The target is the molybdopterin synthase sulfur carrier subunit from Chloracidobacterium.

Target sequence: MTVSTRLDIAVFGQCRALIGQPTASVQVSVPTTAAAVLAAVCRQYPQLAPFEGSLLVAVNEEYARPDTPIRAGDDVAVFPPIAGG

Starting nanobody, numbered sequentially along the chain: EVQLVESGGGLVQPGGSLRLSCAASGFDVDKYNMSWVRQAPGKGLEWVAVILRVGGFIDYVDSVKGRFTISRDNAKKSLYLQMNSLRAEDTAVYYCARASSILSIFGLDFDVRGQGTLVTVSS

Backbone model:
Amino acid sequence: MTVSTRLDIAVFGQCRALIGQPTASVQVSVPTTAAAVLAAVCRQYPQLAPFEGSLLVAVNEEYARPDTPIRAGDDVAVFPPIAGG
Amino acid sequence: EVQLVESGGGLVQPGGSLRLSCAASGFDVDKYNMSWVRQAPGKGLEWVAVILRVGGFIDYVDSVKGRFTISRDNAKKSLYLQMNSLRAEDTAVYYCARASSILSIFGLDFDVRGQGTLVTVSS
């Protein structure tokens, strides 16, 4: 059905500053969604939890919707929102 | 043929400025994750700045934030690094680089890198 895997996620901007490192590593069962991965990141790195609702996720070079699928080997990144707007 | 060629390095006093240029051939710079990385004498490679394909998102290593500005001009197929308020610790060979994925930027795993341009900050 699903496979548990460690997912390494690039983190940028204030997210990188808050967790003190350029990558987040979370254990997730794939396939999953962008929203589920973001929730897992915020659980593993509680410094991000206050911002969960405003953080952006990219999957394979495109910004993701909450239901965008994530599979093993996907290129995943988390960003703060662009200032303004 | 895909190539990156850096220019603009030189000797500059602390507090000075330099603008690095990177000429790309064989691809459009706005279609890829582009980065500046540097290698100080006797040190390993360090990520400095990125401009991502996704959203044109820009980020910097903390030590250069507020002093360096990455930019690109797709019409000129060029990437730039404006370096202000330079310090002795900024002395390095600076490389323009294209990343195959977002995560590979922090892994310093680039599919194309130029020959580098030397920046020396010394009084």

All structures and binding outcomes described here are computed, and none has been measured.

Each variant is compared with the template, the best design so far, which at first is the starting nanobody. We begin with Gly107→Arg in the binder's CDR3 loop, where glycine has no lasting contact with the target. On this prediction, the edit would make binding stronger. Arg107 forms a salt bridge with target Asp8, while binder Val54 loses contact with target Phe79. The gain probably comes from a long, positive side chain reaching an acidic group that glycine cannot. Arg107 enters the template.

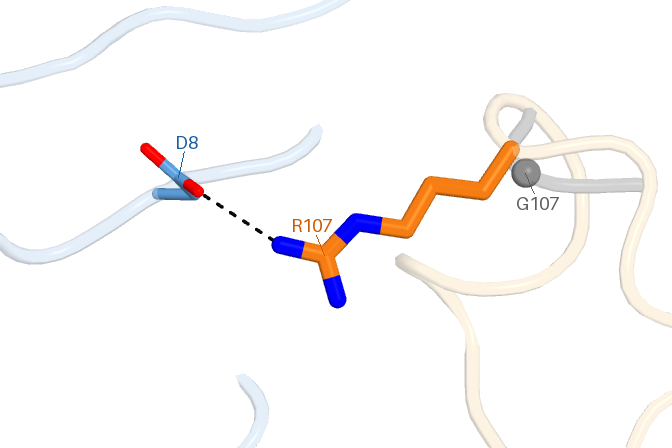
Gly107→Arg beside target Asp8, with the old residue in gray, the new side chain in orange and the target in blue. The close-ups each come from a single predicted structure, whose polar contacts are dashed; the description keeps to bonds found in a majority of the models.

Next come Asn33→Lys in CDR1, with Val50→Trp and Arg53→Ile in CDR2. Asn33 hydrogen-bonds to target Glu61, while Val50 and Arg53 only graze target Phe12 and Glu61, respectively. If I had to sum up the prediction, it would be much worse. No reliable bound arrangement emerges, so contacts cannot explain the result. Tryptophan may crowd the interface, but the three effects cannot be separated.

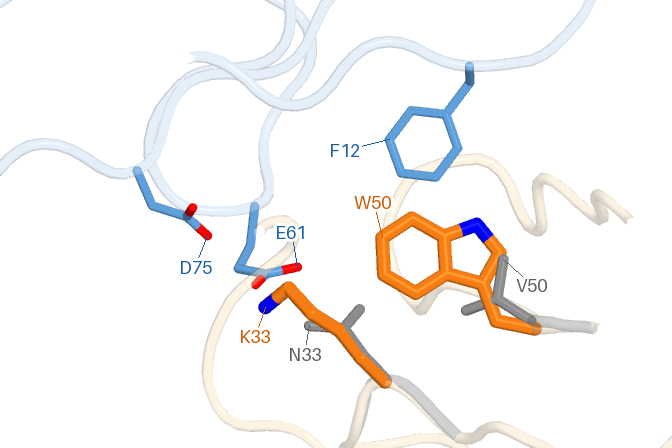
Asn33→Lys and Val50→Trp, overlaid on the template's pose, with target Phe12, Glu61 and Asp75.

Now consider Asp59→Met in CDR2. The aspartate rests against target Phe12, hydrogen-bonds to the backbone of Gly13 and forms a salt bridge with Arg16. The variant's predicted grip on the target loosens sharply. Its position is too uncertain to assign contacts, but methionine is uncharged and a poor hydrogen-bond partner, so losing the polar interactions is a likely cause.

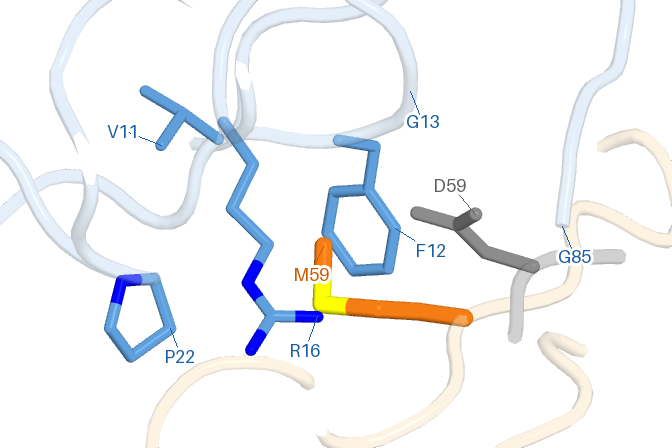
Asp59→Met, with target residues including Phe12, Gly13 and Arg16.

Asp59→Gln replaces the same partner of target Phe12, Gly13 and Arg16. For the binder carrying it, the modelled association is strongly disfavored relative to the template. Again there is no dependable pose. Glutamine can hydrogen-bond but is neutral and longer, which suggests that polarity alone cannot replace aspartate's charge and fit.

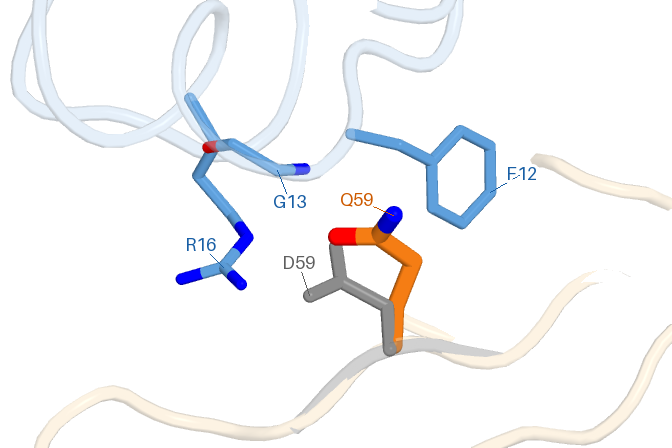
Asp59→Gln, overlaid on the template's pose, with target Phe12, Gly13 and Arg16.

In CDR3, we pair Ser101→Thr with Leu103→Phe. Ser101 touches target Asp75. Leu103 lies against target Asp8, Ala10 and Thr23, and its backbone hydrogen-bonds to Asp75. The prediction places this pair far below the template. Thr101 still touches Asp75, but Phe103 loses Thr23 and the hydrogen bond, and the backbone of binder Ile102 switches from target Asp75 to Glu61. Added bulk plausibly shifts the loop on the target's strands, though either edit could be responsible.

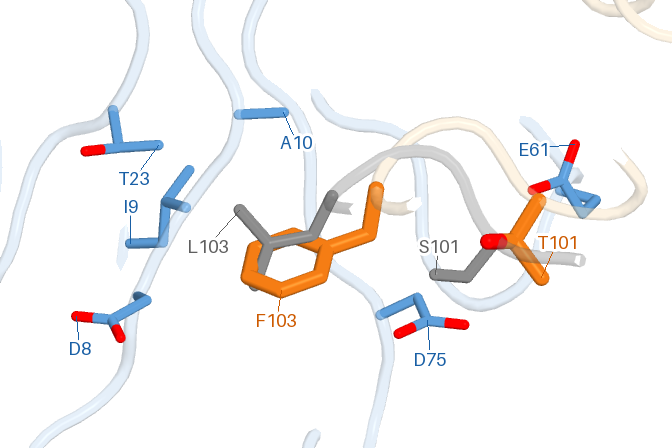
Ser101→Thr and Leu103→Phe, with target residues including Asp8, Ala10, Thr23 and Asp75.

Take Phe57→Val in CDR2 together with Phe106→Tyr in CDR3. Phe57 contacts target Phe12 and Phe79, and Phe106 contacts target Ala10, Phe12 and Pro22. On this prediction, the pair would make binding much weaker. Both positions keep those partners, Val57 adds target Ile82, and Tyr106 hydrogen-bonds to the backbone of target Val11. Binder Leu52 loses target Phe79, but the contacts hardly explain so large a drop. Removing a ring or partly burying a hydroxyl might be costly.

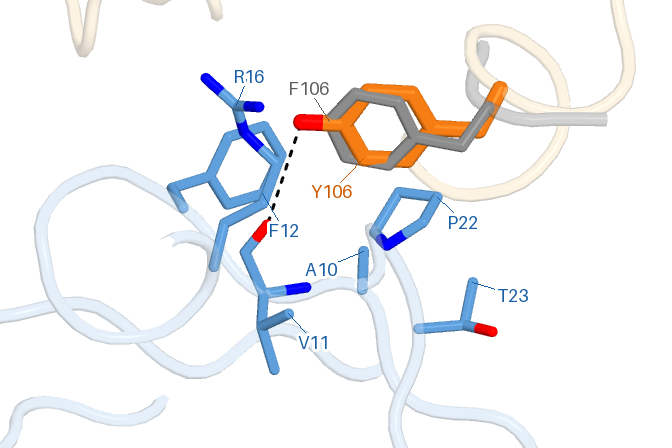
Phe106→Tyr, with target residues including Ala10, Val11, Phe12 and Pro22.

Another variant combines Leu52→Val, Arg53→His and Ile102→Asn. Leu52, in CDR2, sits against target Phe12 and Phe79, and Arg53 brushes Glu61. Ile102 touches target Phe12, Glu61 and Ala77, with a backbone hydrogen bond to Asp75. In a word, the predicted effect is neutral. Val52 and His53 keep the old partners, while Asn102 gives up Glu61 and adds a hydrogen bond to Asp75. Elsewhere the binder gains some packing but loses the bond from its Asn33 to target Glu61. Gains and losses may cancel, and the template stays.

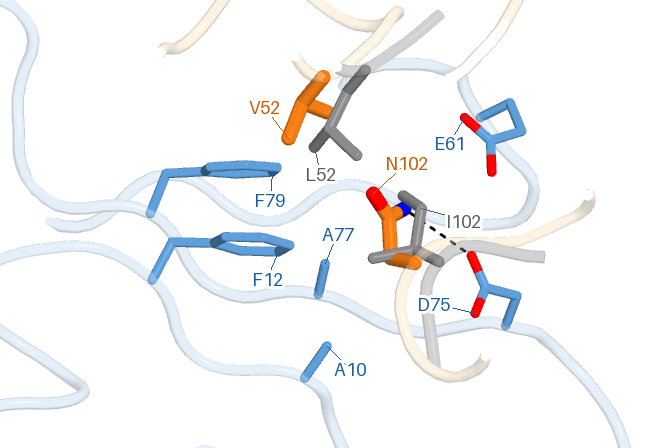
Ile102→Asn and Leu52→Val, with target residues including Phe12, Asp75, Ala77 and Phe79.

Now Leu52→Ile accompanies Asp59→Glu. Leu52 touches target Phe12 and Phe79, and Asp59 engages target Phe12, Gly13 and Arg16. The modelled grip loosens. Ile52 retains both aromatic partners, and Glu59 preserves the hydrogen bond and salt bridge, although contacts shift around target Glu61 and Glu62. The longer acid or the different branching may nudge the binder out of its preferred fit, so even conservative edits need checking.

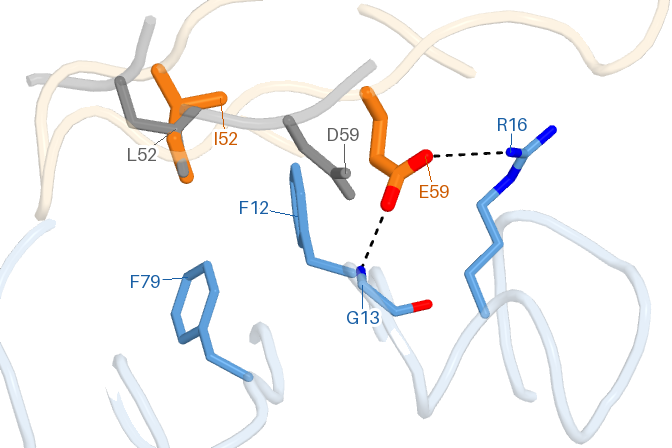
Asp59→Glu and Leu52→Ile, with target Phe12, Gly13, Arg16 and Phe79.

Back in CDR3, we try Ser100→Leu with Ser101→Arg. Ser100 only skims target Glu61, and Ser101 rests on target Asp75. For the binder carrying both, the predicted association is favored over the template. Leu100 remains marginal to the interface, whereas Arg101 keeps Asp75 and hydrogen-bonds to the backbone of target Gly73. That bond and a positive charge near an acidic loop could explain the gain, although neither edit is tested alone. Both are carried forward.

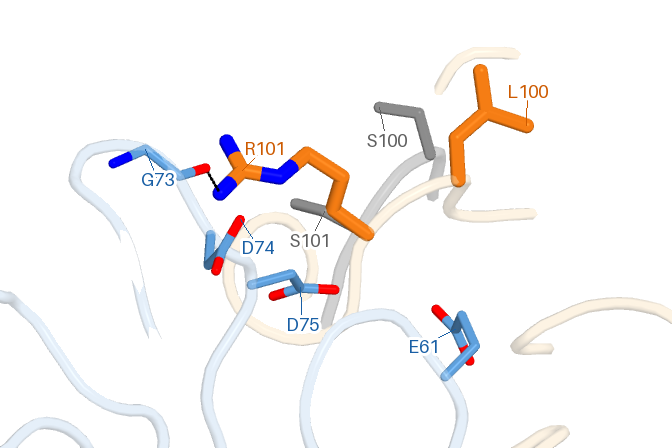
Ser100→Leu and Ser101→Arg, with target Glu61, Gly73, Asp74 and Asp75.

Consider Phe57→Tyr, Ile58→Leu and Ile102→Phe together. In this template, Phe57 touches target Phe12, Phe79, Pro80 and Ile82, while binder Ile58 has no regular partner. Ile102 contacts target Phe12, Glu61, Asp75 and Ala77. The calculation places the variant above the template.

Phe102 keeps those contacts and the backbone bond to Asp75, and also reaches target Ala58, Val76 and Phe79. Tyr57 loses Ile82, and Leu58 stays clear of the target. Other losses include the salt bridge from binder Asp62 to target Arg16 and the backbone bond from binder Leu103 to Asp75. Fuller coverage of a largely nonpolar patch by Phe102 may outweigh these, though its share is not isolated. All three edits join the template.

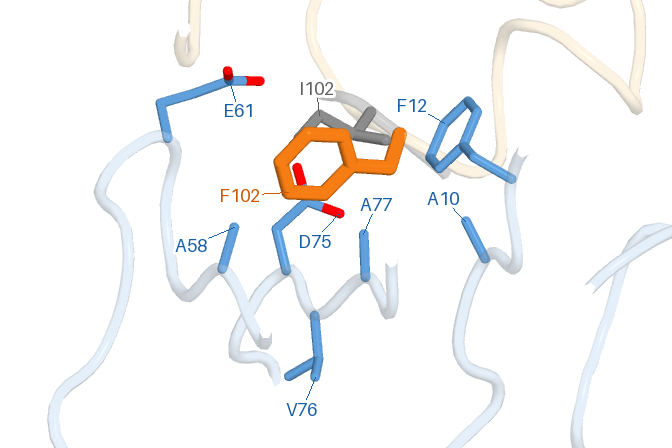
Ile102→Phe, with target residues including Phe12, Ala58, Val76 and Ala77.

Next we pair Phe102→Trp with Leu103→Ile. Phe102 covers the patch just described, and Leu103 lies along target Asp8, Ile9, Ala10 and Thr23. On this prediction, binding would be far weaker. Ile103 keeps the same partners, while Trp102 gains target Val59 and Asn60 and loses Phe79. Binder Val54 and Ile105 also lose packing. The larger ring may push its neighbors away, although isoleucine's branching could contribute too.

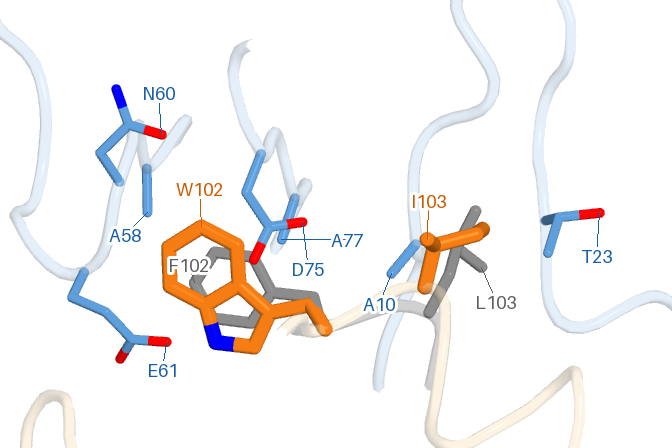
Phe102→Trp and Leu103→Ile, with target residues including Ala10, Thr23, Ala58 and Asn60.

Val50→Ile and Leu100→Phe enlarge two binder side chains. Val50 lightly touches target Phe12, and Leu100 grazes target Glu61 and Asp75. Summed up in a word, the prediction is worse. Neither replacement engages the target more closely, and binder Ile105 loses target Phe12 as binder Phe102 gains target Ala10. The contacts give no clear reason, though extra bulk might disturb the binder's own loops.

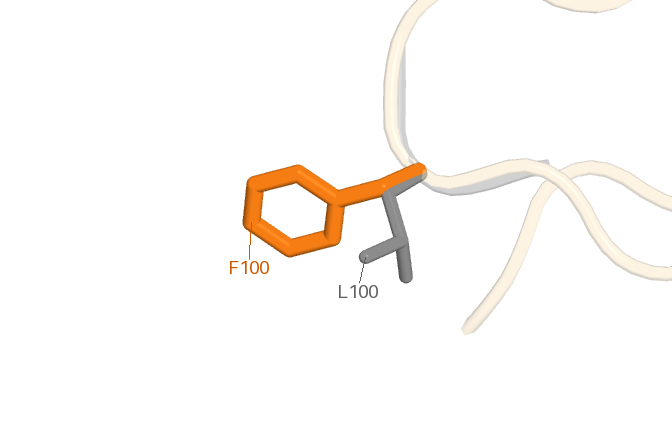
Leu100→Phe, with no target residue near enough to be drawn.

Tyr57→Asp changes the residue lying against target Phe12, Phe79 and Pro80. The variant's predicted grip loosens. Asp57 makes only glancing contact with target Tyr63 and Phe79. Since the edit stands alone, we can attribute the loss to this position: a short, charged side chain probably covers these nonpolar rings poorly.

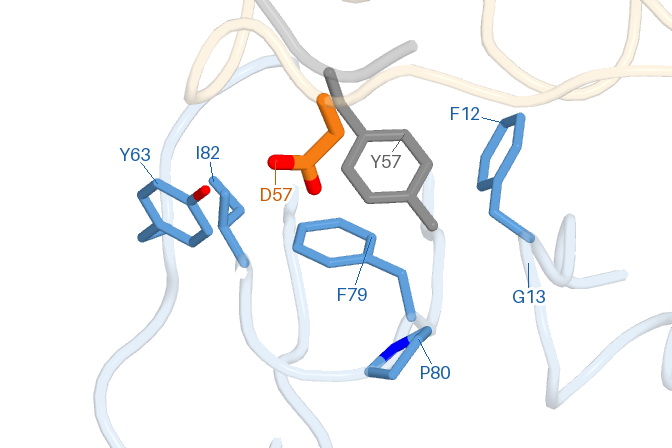
Tyr57→Asp, with target residues including Phe12, Tyr63, Phe79 and Pro80.

Now take Leu52→Tyr with Phe102→Leu. Both original residues touch target Phe12 and Phe79, and Phe102 also spans Ala58, Glu61 and Asp75 through Ala77. For this binder, the computed association is heavily disfavored relative to the template. Tyr52 adds target Ala77, but Leu102 rests only against Ala10 and Phe12, and its backbone bond moves from Asp75 to Glu61. A ring at 52 apparently cannot substitute for one at 102, and may intrude on that residue's space.

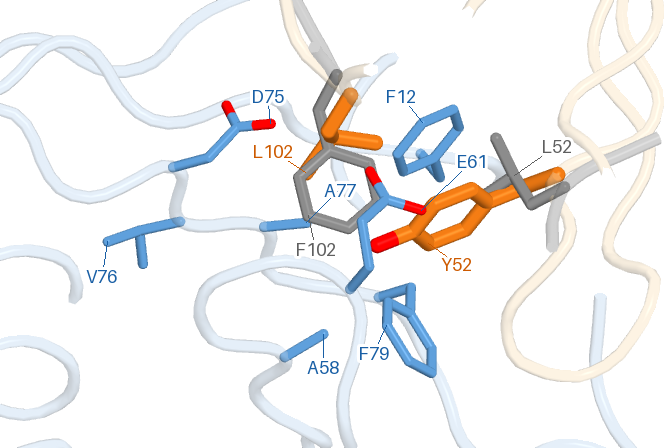
Phe102→Leu and Leu52→Tyr, with target residues including Phe12, Glu61, Ala77 and Phe79.

Another pairing is Tyr57→Phe with Phe102→Pro. Tyr57 contacts target Phe12, Phe79 and Pro80, while Phe102 supplies broad packing and a backbone bond to target Asp75. The prediction puts this variant far below the template. Phe57 keeps its predecessor's partners and adds target Gly13, but Pro102 retains only Phe12, Glu61 and Ala77. Binder Arg101 also loses its bond to target Gly73. Proline is the likelier cause, since it lacks both the aromatic ring and a backbone NH to donate, and earlier templates accommodate Phe57.

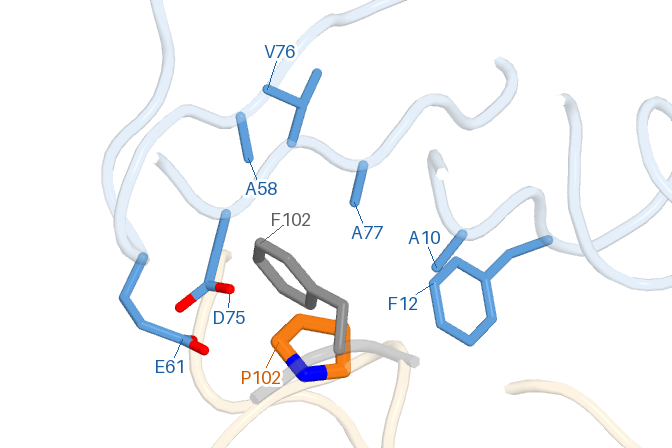
Phe102→Pro, with target residues including Phe12, Glu61, Asp75 and Ala77.

Phe102→Arg changes only the residue covering the patch around target Phe12, Ala58, Ala77 and Phe79. On this prediction, the edit would make binding much weaker. Arg102 gains a salt bridge with target Asp75 and hydrogen bonds to the backbones of Asn60 and Asp75, but loses Ala58, Glu61, Val76 and Phe79. The new polar bonds presumably do not repay the lost packing and the cost of drawing a charge out of water.

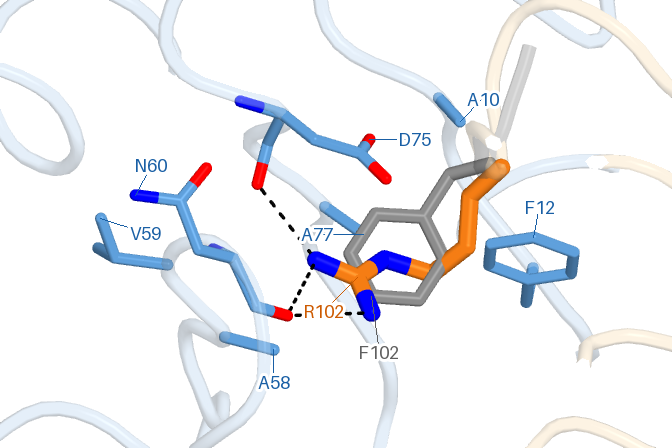
Phe102→Arg, with target residues including Phe12, Asn60, Asp75 and Ala77.

Consider Asn33→Ser, Leu52→Lys and Asp59→Gly. Asn33 bonds to target Glu61, Leu52 touches target Phe12 and Phe79, and Asp59 engages target Phe12, Gly13 and Arg16. In short, the predicted outcome is much worse. The binder cannot be placed on the target with confidence. Losing Asp59 may be enough, judging from its single edits, and lysine beside nonpolar rings could add to the cost.

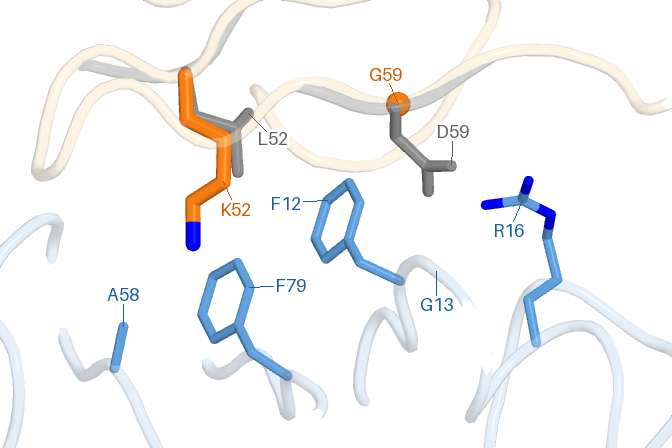
Leu52→Lys and Asp59→Gly, overlaid on the template's pose, with target residues including Phe12, Arg16 and Phe79.

The best design overall carries Phe57→Tyr, Ile58→Leu, Ser100→Leu, Ser101→Arg, Ile102→Phe and Gly107→Arg. Its predicted binding is far better than that of the start, and its interface is modelled with confidence.

Final sequence: EVQLVESGGGLVQPGGSLRLSCAASGFDVDKYNMSWVRQAPGKGLEWVAVILRVGGYLDYVDSVKGRFTISRDNAKKSLYLQMNSLRAEDTAVYYCARALRFLSIFRLDFDVRGQGTLVTVSS

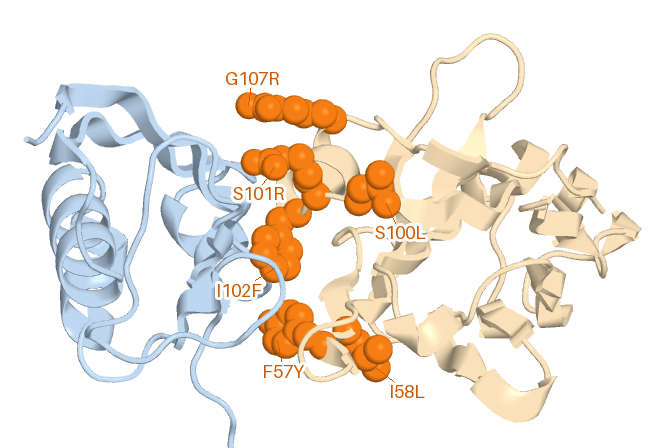
The whole final complex, with the target pale blue, the binder pale orange and side chains that differ from the start as orange spheres.

For this target, the predictions favor a binder that covers the nonpolar surface around target Phe12, Ala77 and Phe79. The preferred arrangement has phenylalanine at binder position 102, with its backbone bonded to target Asp75, an aromatic ring at 57, and modest aliphatic side chains at 52 and 54. Binder Leu103 extends the packing along target Asp8 to Ala10, while binder Ile105 and Phe106 lean on Phe12.

Around this core, the predictions favor complementary charges. Aspartate at binder position 59 meets target Arg16 and the Gly13 backbone, and arginine at 107 meets target Asp8. Both are supported by single edits. Arginine at 101, near target Gly73 and Asp75, is favored in combination with Leu100.

They argue against replacing binder Asp59, or exchanging the rings for aspartate at 57 or arginine at 102. With less certainty, because the edits come in groups, they also discourage tryptophan, leucine or proline at 102 and extra bulk at 50, 52 and 103. An added hydrogen bond or salt bridge appears most useful where it leaves the nonpolar core intact.